The target is a carrier domain-containing protein: MKPLNEAEARSLVEEAIAQVVPDADFTLVGPDDKFRDVLELDSLDFLSLVELLSERAGIRIDEEDYPDLTTLSATTRFLVERTGGGRGA

The starting nanobody, numbered sequentially along its chain, is: DVQLVESGGGLVQAGGSLRLSCAASGFTGSPPDMYWGRQAPGKGREWVSGIMGDGSYKAYAKSVKGRFTISRDNAKNTLYLQMNNLKPEDTALYYCARFTGNDNFEFYWGQGTQVTVSS

Here is the predicted structure of the unmutated complex.
Amino acid sequence: MKPLNEAEARSLVEEAIAQVVPDADFTLVGPDDKFRDVLELDSLDFLSLVELLSERAGIRIDEEDYPDLTTLSATTRFLVERTGGGRGA
Amino acid sequence: DVQLVESGGGLVQAGGSLRLSCAASGFTGSPPDMYWGRQAPGKGREWVSGIMGDGSYKAYAKSVKGRFTISRDNAKNTLYLQMNNLKPEDTALYYCARFTGNDNFEFYWGQGTQVTVSS
């Protein structure tokens, strides 16, 4: 896929979560809150979210990456880095 | 303690089918949500499919959707993965897992069963 900046990555994350949890209220979720707990995602919801992020960002996401996908800010940073954030890589 | 024992792996030609089984024991209470994951050589472990404890909801990774079917028999505490139209890229060690429910998404994994798909 294409490299994402922070704003694009955050929008992608929020849109993906909203598709998995249509009633998500992001006013309840601070950027460093564990969104899976706040929004009460079950394990299948989380795995569906992983699939959406992987598909829409064009990246592979493995189990070892899941700890990076706990807060909105961490998930956003993960997508920026994986889609091309490391200039001079 | 919880035990997960996978079986049913093997060598199969592309286009072929295999059915994996996972015998689960040692958990108490309601049947837990269960999952299949896989790890190809040189790669991390990725999820493949999951099923809710009562079987009411199933989810699949895009790479296997339409080809793999997850199911369970709660009377036998057994999880299944029917794999059809296998491709060389499906070659991996396949693991059965249960989700522990904590915020780090810890899984309790089995030992794995090898699936090798030759072209």
């Amino acid at each position: 896929m294409k490299p994402l900046n922070e704003a694009e990555a955050r929008s992608l994350v929020e849109e993906a979560i909203a598709q998995v949890v249509p009633d998500a209220d992001f006013t309840l979720v601070g950027p460093d809150d564990k969104f899976r707990d706040v929004l009460e995602l079950d394990s299948l919801d989380f795995l569906s979210l992983v699939e959406l992020l992987s598909e829409r960002a064009g990246i592979r996401i493995d189990e070892e990456d899941y700890p990076d996908l706990t807060t909105l800010s961490a998930t956003t940073r993960f997508l920026v880095e994986r889609t091309g954030g490391g200039r001079g890589a | 303690d919880v035990q997960l024992v996978e079986s049913g792996g093997g060598l199969v030609q592309a286009g072929g089918s295999l059915r994996l089984s996972c015998a689960a024991s040692g958990f108490t209470g309601s049947p837990p949500d269960m999952y299949w994951g896989r790890q190809a050589p040189g790669k991390g472990r990725e999820w493949v499919s999951g099923i809710m404890g009562d079987g009411s909801y199933k989810a699949y990774a895009k790479s296997v959707k339409g080809r793999f079917t997850i199911s369970r028999d709660n009377a036998k505490n057994t999880l299944y993965l029917q794999m059809n139209n296998l491709k060389p890229e499906d070659t991996a060690l396949y693991y059965c897992a249960r989700f522990t429910g904590n915020d780090n998404f810890e899984f309790y994994w089995g030992q794995g069963t090898q699936v090798t798909v030759s072209s």

Every structure here is predicted, and every outcome is computed from the modelled interface rather than measured.

What happens with Asp33Leu/Ile51Met/Phe107His, given that the binder's Asp33 hydrogen-bonds to target Ser43, Ile51 grazes target Leu44 and Phe107 rests on target Tyr66? The mutant ranks far worse than the starting design, which remains our reference. The model cannot place it reliably, and no single change can be blamed.

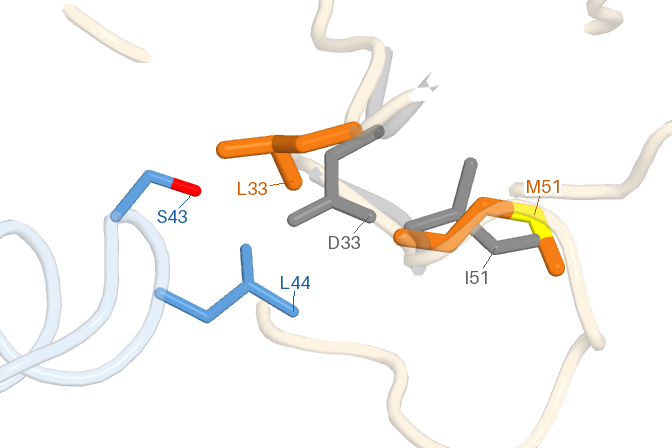
Asp33Leu/Ile51Met is overlaid on the reference pose near target Ser43 and Leu44, with old side chains gray, new ones orange and target residues blue. Only one of the repeated predictions is pictured each time, with dashes for its possible hydrogen bonds; the text goes by what most predictions agree on, which may be fewer bonds.

Can Asp33His alone stand in for the aspartate that bonds to target Ser43? The predicted loss is large, and no dependable pose emerges. Histidine can form hydrogen bonds, but its ring may be too bulky here.

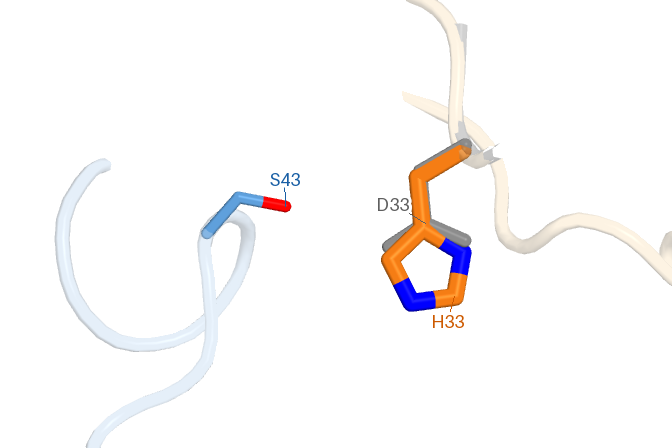
Asp33His is overlaid on the reference pose beside target Ser43.

What about Tyr57Arg, replacing a ring that lies against target Leu44? The modelled interface improves, and this mutant becomes the reference. Arg57 keeps that contact and adds salt bridges to target Asp42 and Asp45. Arginine probably suits this patch because its hydrocarbon stem covers the leucine while its positive tip reaches the flanking acids.

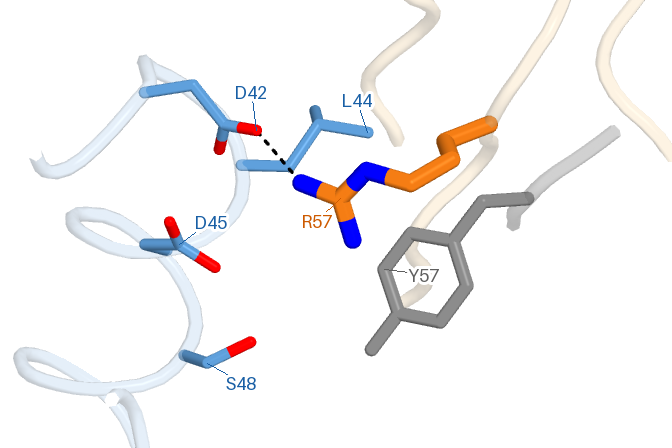
Tyr57Arg is shown with target Asp42, Leu44, Asp45 and Ser48.

The binder's Phe105 touches target Arg36 and Phe46, so what does Phe105Asp do? It brings a predicted gain and is carried forward. Asp105 makes no lasting contact, but neighbouring Glu106 gains a salt bridge to target Arg36, and binder Trp109 a hydrogen bond to target Glu63. Removing the ring may let the CDR3 loop settle differently.

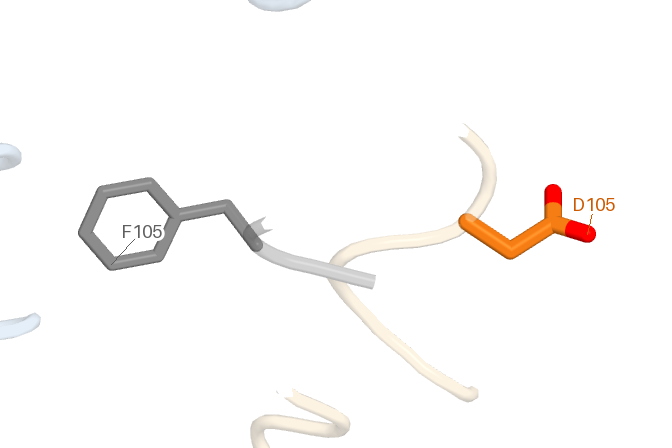
Phe105Asp is shown with the old binder overlaid on the new pose and no target residue close enough to draw.

How does Phe99Thr fare, removing a ring that sits against target Ser43? It ranks worse. Thr99 has no stable partner, and although binder Asn104 now meets target Ser43 and Phe46, the bridge to target Arg36 disappears. Threonine is probably too short to fill the space.

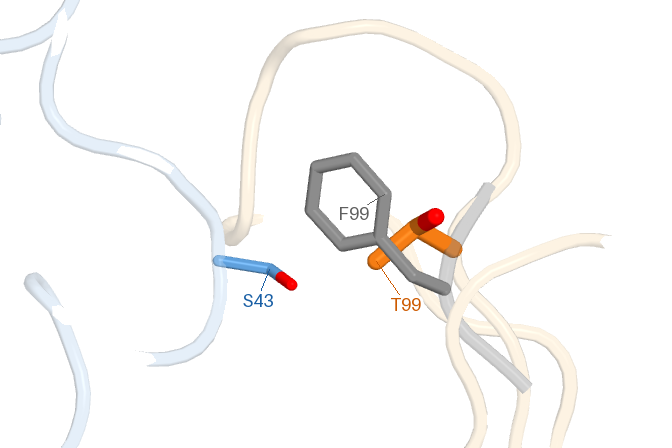
Phe99Thr appears beside target Ser43.

What follows from Arg57His, where arginine covers target Leu44 and pairs with Asp42 and Asp45? Predicted binding is much weaker. His57 still touches the leucine but makes neither salt bridge, presumably because it is shorter and mostly uncharged.

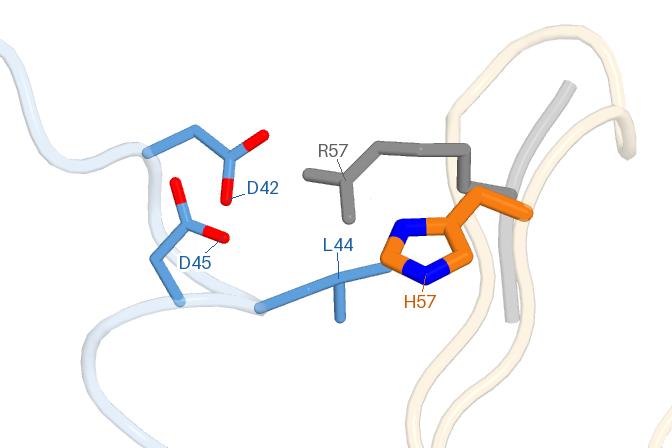
Arg57His is shown with target Asp42, Leu44 and Asp45.

What if Asp33Asn/Asp103Gln/Phe107Asp alters the partners of target Ser43, Lys34 and Tyr66 together? The modelled interface deteriorates. Asn33 preserves the serine hydrogen bond, but Gln103 trades the lysine salt bridge for contacts with target Arg36 and Thr70, and Asp107 leaves the tyrosine. Binder Tyr35 also switches from target Ser43 to Glu63, so the cost could have several sources.

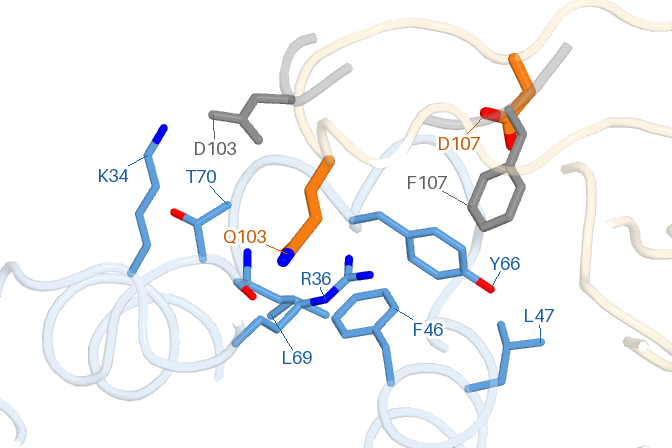
Asp103Gln/Phe107Asp appears among target residues including Lys34, Arg36, Tyr66 and Thr70.

Binder Gly50 only brushes target Leu44, so how does Gly50Asp do? By the model, it is far less likely to bind, and its placement is uncertain. A plausible reason is the cost of burying a charge beside the target's leucines.

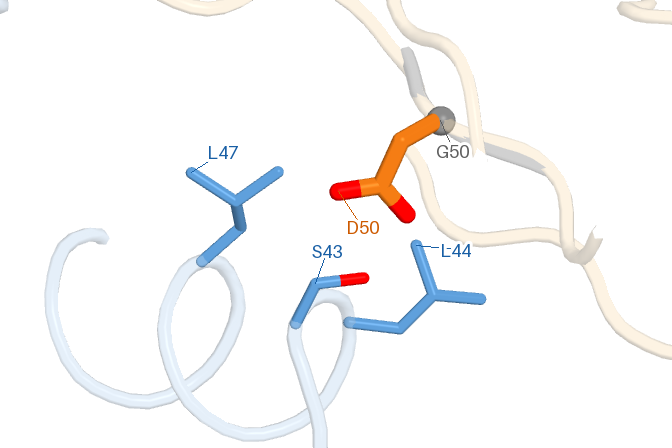
Gly50Asp is overlaid on the reference pose near target Ser43, Leu44 and Leu47.

What does Arg57Tyr do, restoring the original residue at the contact with target Asp42, Leu44 and Asp45? It ranks far worse and has no reliable pose. Tyrosine cannot supply the salt bridges. Since this mutant differs from the start only by Phe105Asp, the benefit of that change may depend on having Arg57.

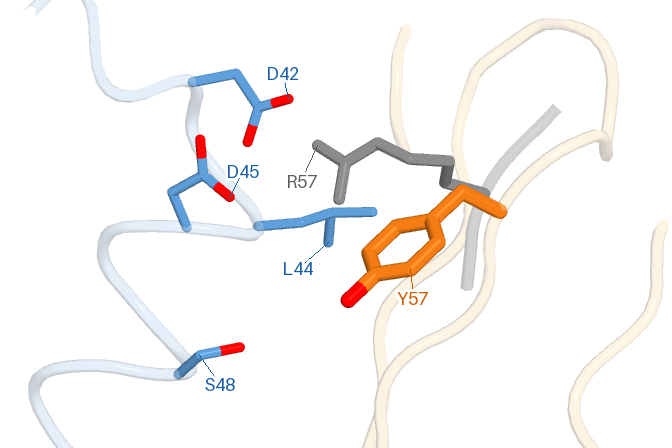
Arg57Tyr is shown with target Asp42, Leu44, Asp45 and Ser48.

And Ile51Leu/Arg57Val/Asp103Trp, where Ile51 skims target Leu44, Arg57 bridges the acids around it and Asp103 pairs with target Lys34? The result is a large predicted loss. No convincing complex forms in the model, perhaps because salt bridges are removed at two separate sites.

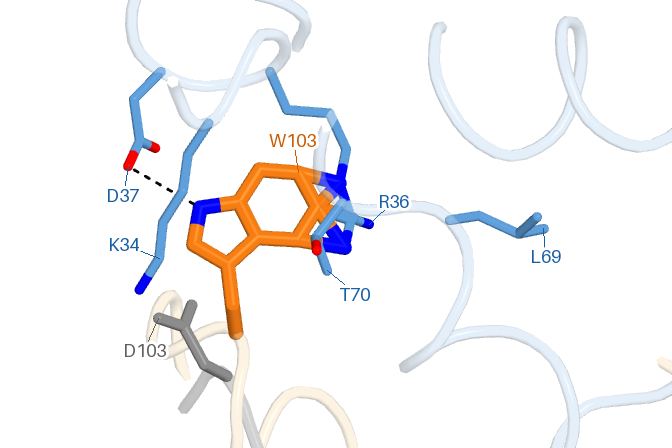
Asp103Trp appears with target Lys34, Arg36, Asp37, Leu69 and Thr70.

What should we expect of Gly50Pro/Arg57Glu/Phe107Pro, which changes the glycine near target Leu44, the partner of target Asp42 and Asp45, and the ring on target Tyr66? The modelled interface deteriorates sharply. In a shifted pose, Pro50 meets target Leu44 and Leu47, but Pro107 loses contact and Glu57 sits near target Asp42. Repulsion between those like charges probably contributes.

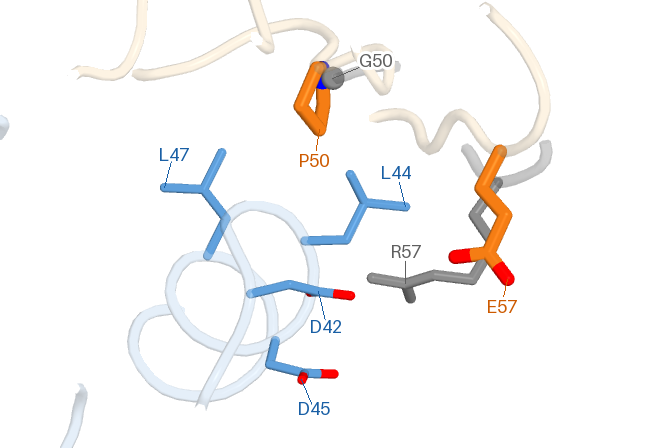
Gly50Pro/Arg57Glu is shown with target Asp42, Leu44, Asp45 and Leu47.

How does Phe107Leu compare, exchanging one hydrophobic side chain for another against target Tyr66? It ranks much worse. Leu107 still touches the tyrosine, while binder Glu106 loses its bridge to target Arg36. The ring may support this particular loop arrangement, but the contacts do not fully explain so large a drop.

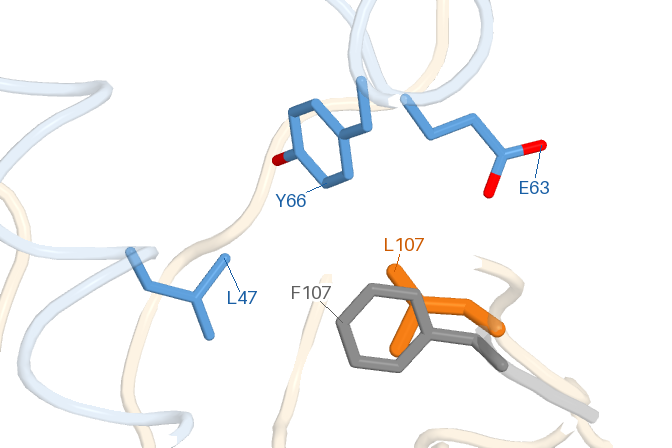
Phe107Leu appears with target Leu47, Glu63 and Tyr66.

What comes of Gly50Phe/Asp103Gln/Glu106Trp, replacing a light touch on target Leu44 and salt bridges to target Lys34 and Arg36? Predicted binding is weaker. Phe50 lies against target Ser43, Leu44 and Leu47, and Trp106 reaches target Tyr66, but the pose shifts and binder Asp33 and Tyr35 lose their hydrogen bonds to the serine. The added packing apparently cannot repay the lost polar contacts.

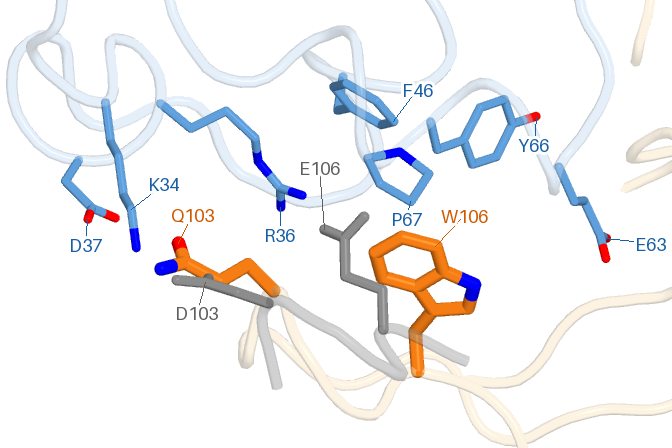
Asp103Gln/Glu106Trp appears among target residues including Lys34, Arg36, Asp37 and Tyr66.

Binder Asp33 and Tyr35 both hydrogen-bond to target Ser43, and Gly50 lies near target Leu44, so what of Asp33Gly/Tyr35Phe/Gly50Pro? The mutant ranks far worse, and the model cannot settle on a pose. Stripping both partners of their polar groups is a likely cause, though proline may also strain the backbone.

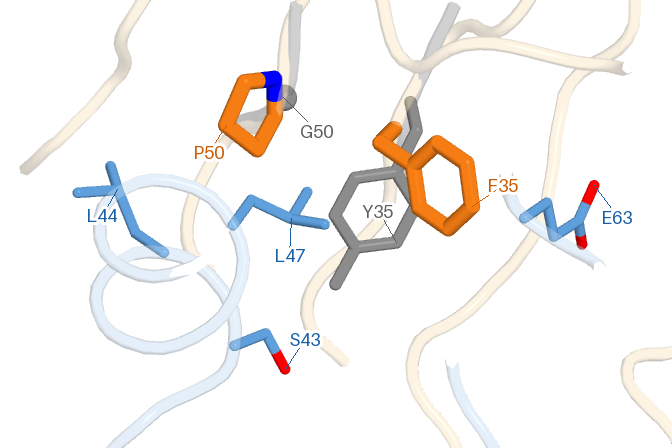
Tyr35Phe/Gly50Pro is shown with target Ser43, Leu44, Leu47 and Glu63.

Does Thr100Pro matter, when binder Thr100 has no persistent contact with the target? It gives a predicted loss. Pro100 has no steady partner either, yet binder Tyr35 moves from target Ser43 and Leu47 to Glu63. Proline may act indirectly by restricting the loop's shape.

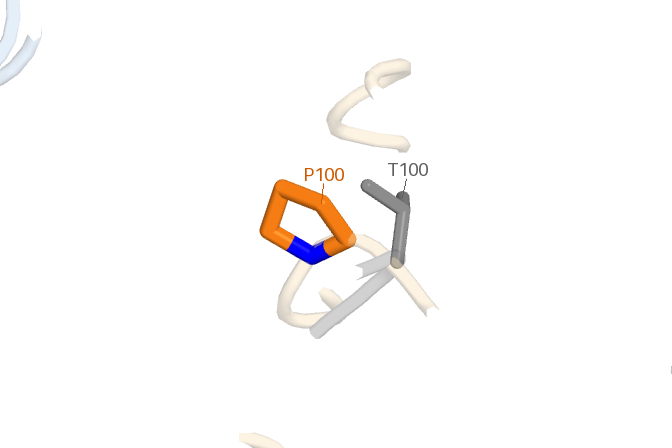
Thr100Pro is shown with no target residue near enough to draw.

What about Met52Ile/Asp105Val/Phe107Thr, where Met52 touches target Asp42 and Leu44, Asp105 has no regular partner and Phe107 rests on target Tyr66? Predicted binding is stronger, and all three changes enter the reference. Ile52 keeps the leucine contact, Thr107 only grazes target Glu63, and Val105 nestles against target Tyr66, Pro67 and Thr70. Binder Tyr35 turns from target Ser43 to Glu63, and the bridge to target Arg36 goes. Valine may take over the job of covering Tyr66, but no mutant isolates its contribution.

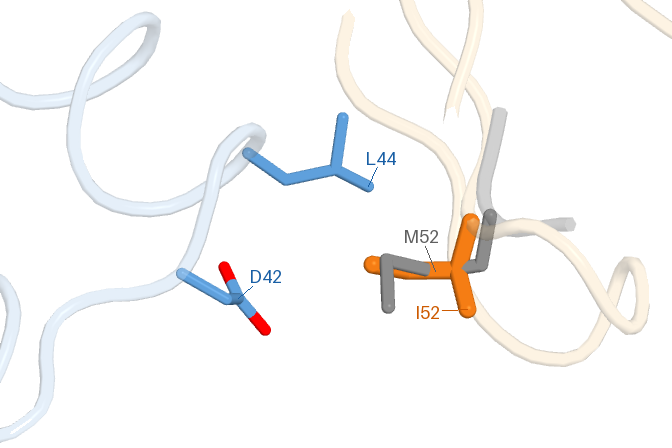
Met52Ile appears with target Asp42 and Leu44.

Binder Ala59 sits against target Leu44, so what does Ala59Tyr bring? The model finds it much less likely to bind and offers no trustworthy pose. The large, rigid ring may not fit where a methyl group does.

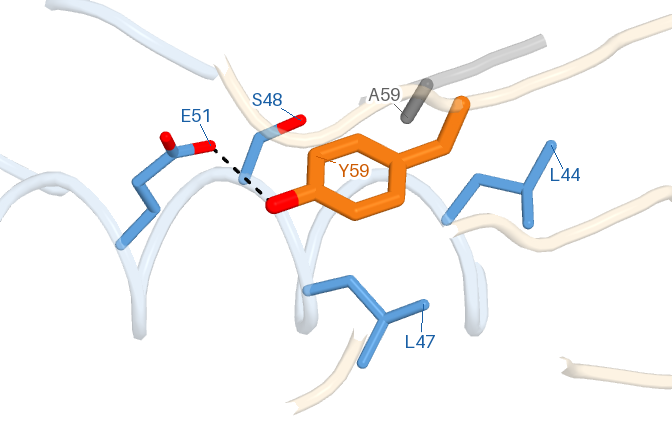
Ala59Tyr is shown with target Leu44, Leu47, Ser48 and Glu51.

Where does Ile51Trp/Arg57Leu/Asp103Gly land, changing a marginal neighbour of target Leu44 and the salt-bridge partners of target Asp42, Asp45 and Lys34? It ranks far worse and cannot be placed with confidence. Losing the charge pairs is again a plausible cause, and tryptophan may also crowd the binder's own fold.

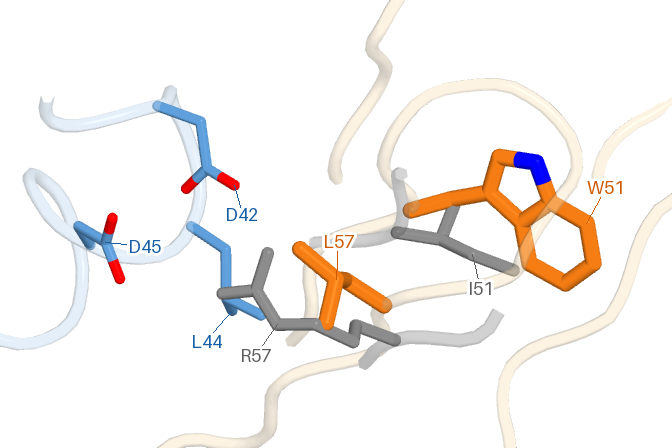
Ile51Trp/Arg57Leu appears with target Asp42, Leu44 and Asp45.

What happens with Ala59Leu/Phe99Leu/Asn104Gly, when Ala59 touches target Leu44, Phe99 spans target Ser43, Leu47 and Tyr66, and Asn104 brushes target Arg36? The modelled interface deteriorates. Leu59 extends to target Leu47 and Ser48, but Leu99 no longer reaches the tyrosine, and Gly104 makes only faint contacts. Binder Arg45 and Arg57 lose their respective bridges to target Glu63 and Asp45, which may outweigh the added packing.

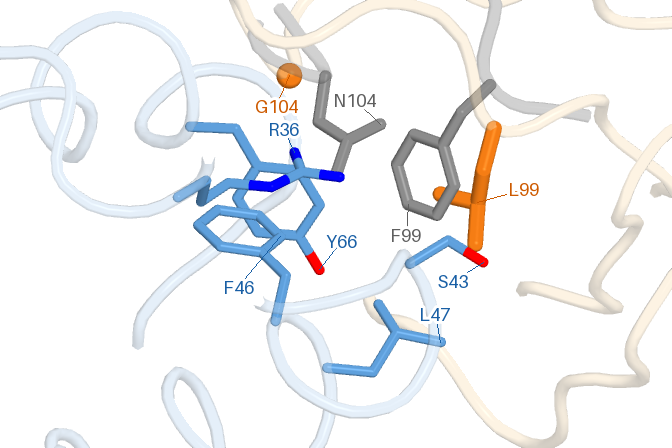
Phe99Leu/Asn104Gly is shown with target Arg36, Ser43, Phe46, Leu47 and Tyr66.

The best design overall carries Met52Ile/Tyr57Arg/Phe105Val/Phe107Thr, ranks far better than the start and has a confidently predicted interface: DVQLVESGGGLVQAGGSLRLSCAASGFTGSPPDMYWGRQAPGKGREWVSGIIGDGSRKAYAKSVKGRFTISRDNAKNTLYLQMNNLKPEDTALYYCARFTGNDNVETYWGQGTQVTVSS

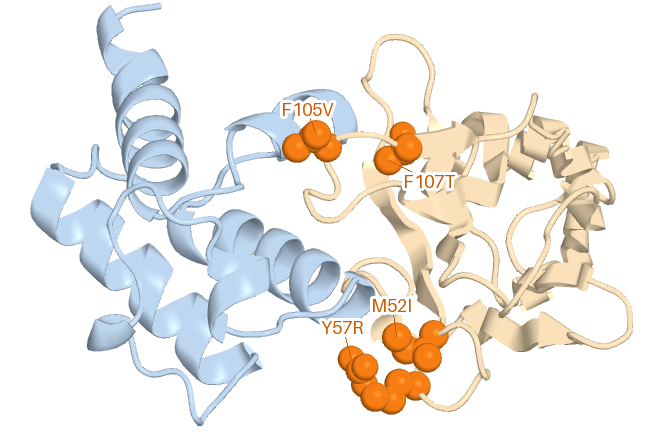
The final complex shows the target in pale blue and the binder in pale orange, with side chains that differ from the start as orange spheres.

What, then, does this target want from a binder? The predictions most clearly favor arginine at binder position 57, long enough to cover target Leu44 and charged to pair with Asp42 and Asp45. Around that leucine, the binder presents nonpolar Ile52 and small Ala59, with glycine retained at 50. The predictions also favor a small hydrogen-bonding residue at 33 for target Ser43, and an aromatic ring at 99 spanning target Ser43, Leu47 and Tyr66. Hydrophobic cover for Tyr66 comes from binder Phe107 or, in the best design, Val105.

Binder Asp103 pairs with target Lys34, though it is never changed alone. The nanobody's framework contributes too, with Arg45, Glu46 and Lys62 pairing with target Glu63, Arg60 and Glu55, but no mutant tests those positions.

The predictions disfavor removing or reversing the charge at binder position 57, bulk at 33, an acid at 50, a large ring at 59, a short side chain at 99 and proline at 100. They also suggest judging a change by the whole interface, since new local contacts can come with the loss of others some distance away.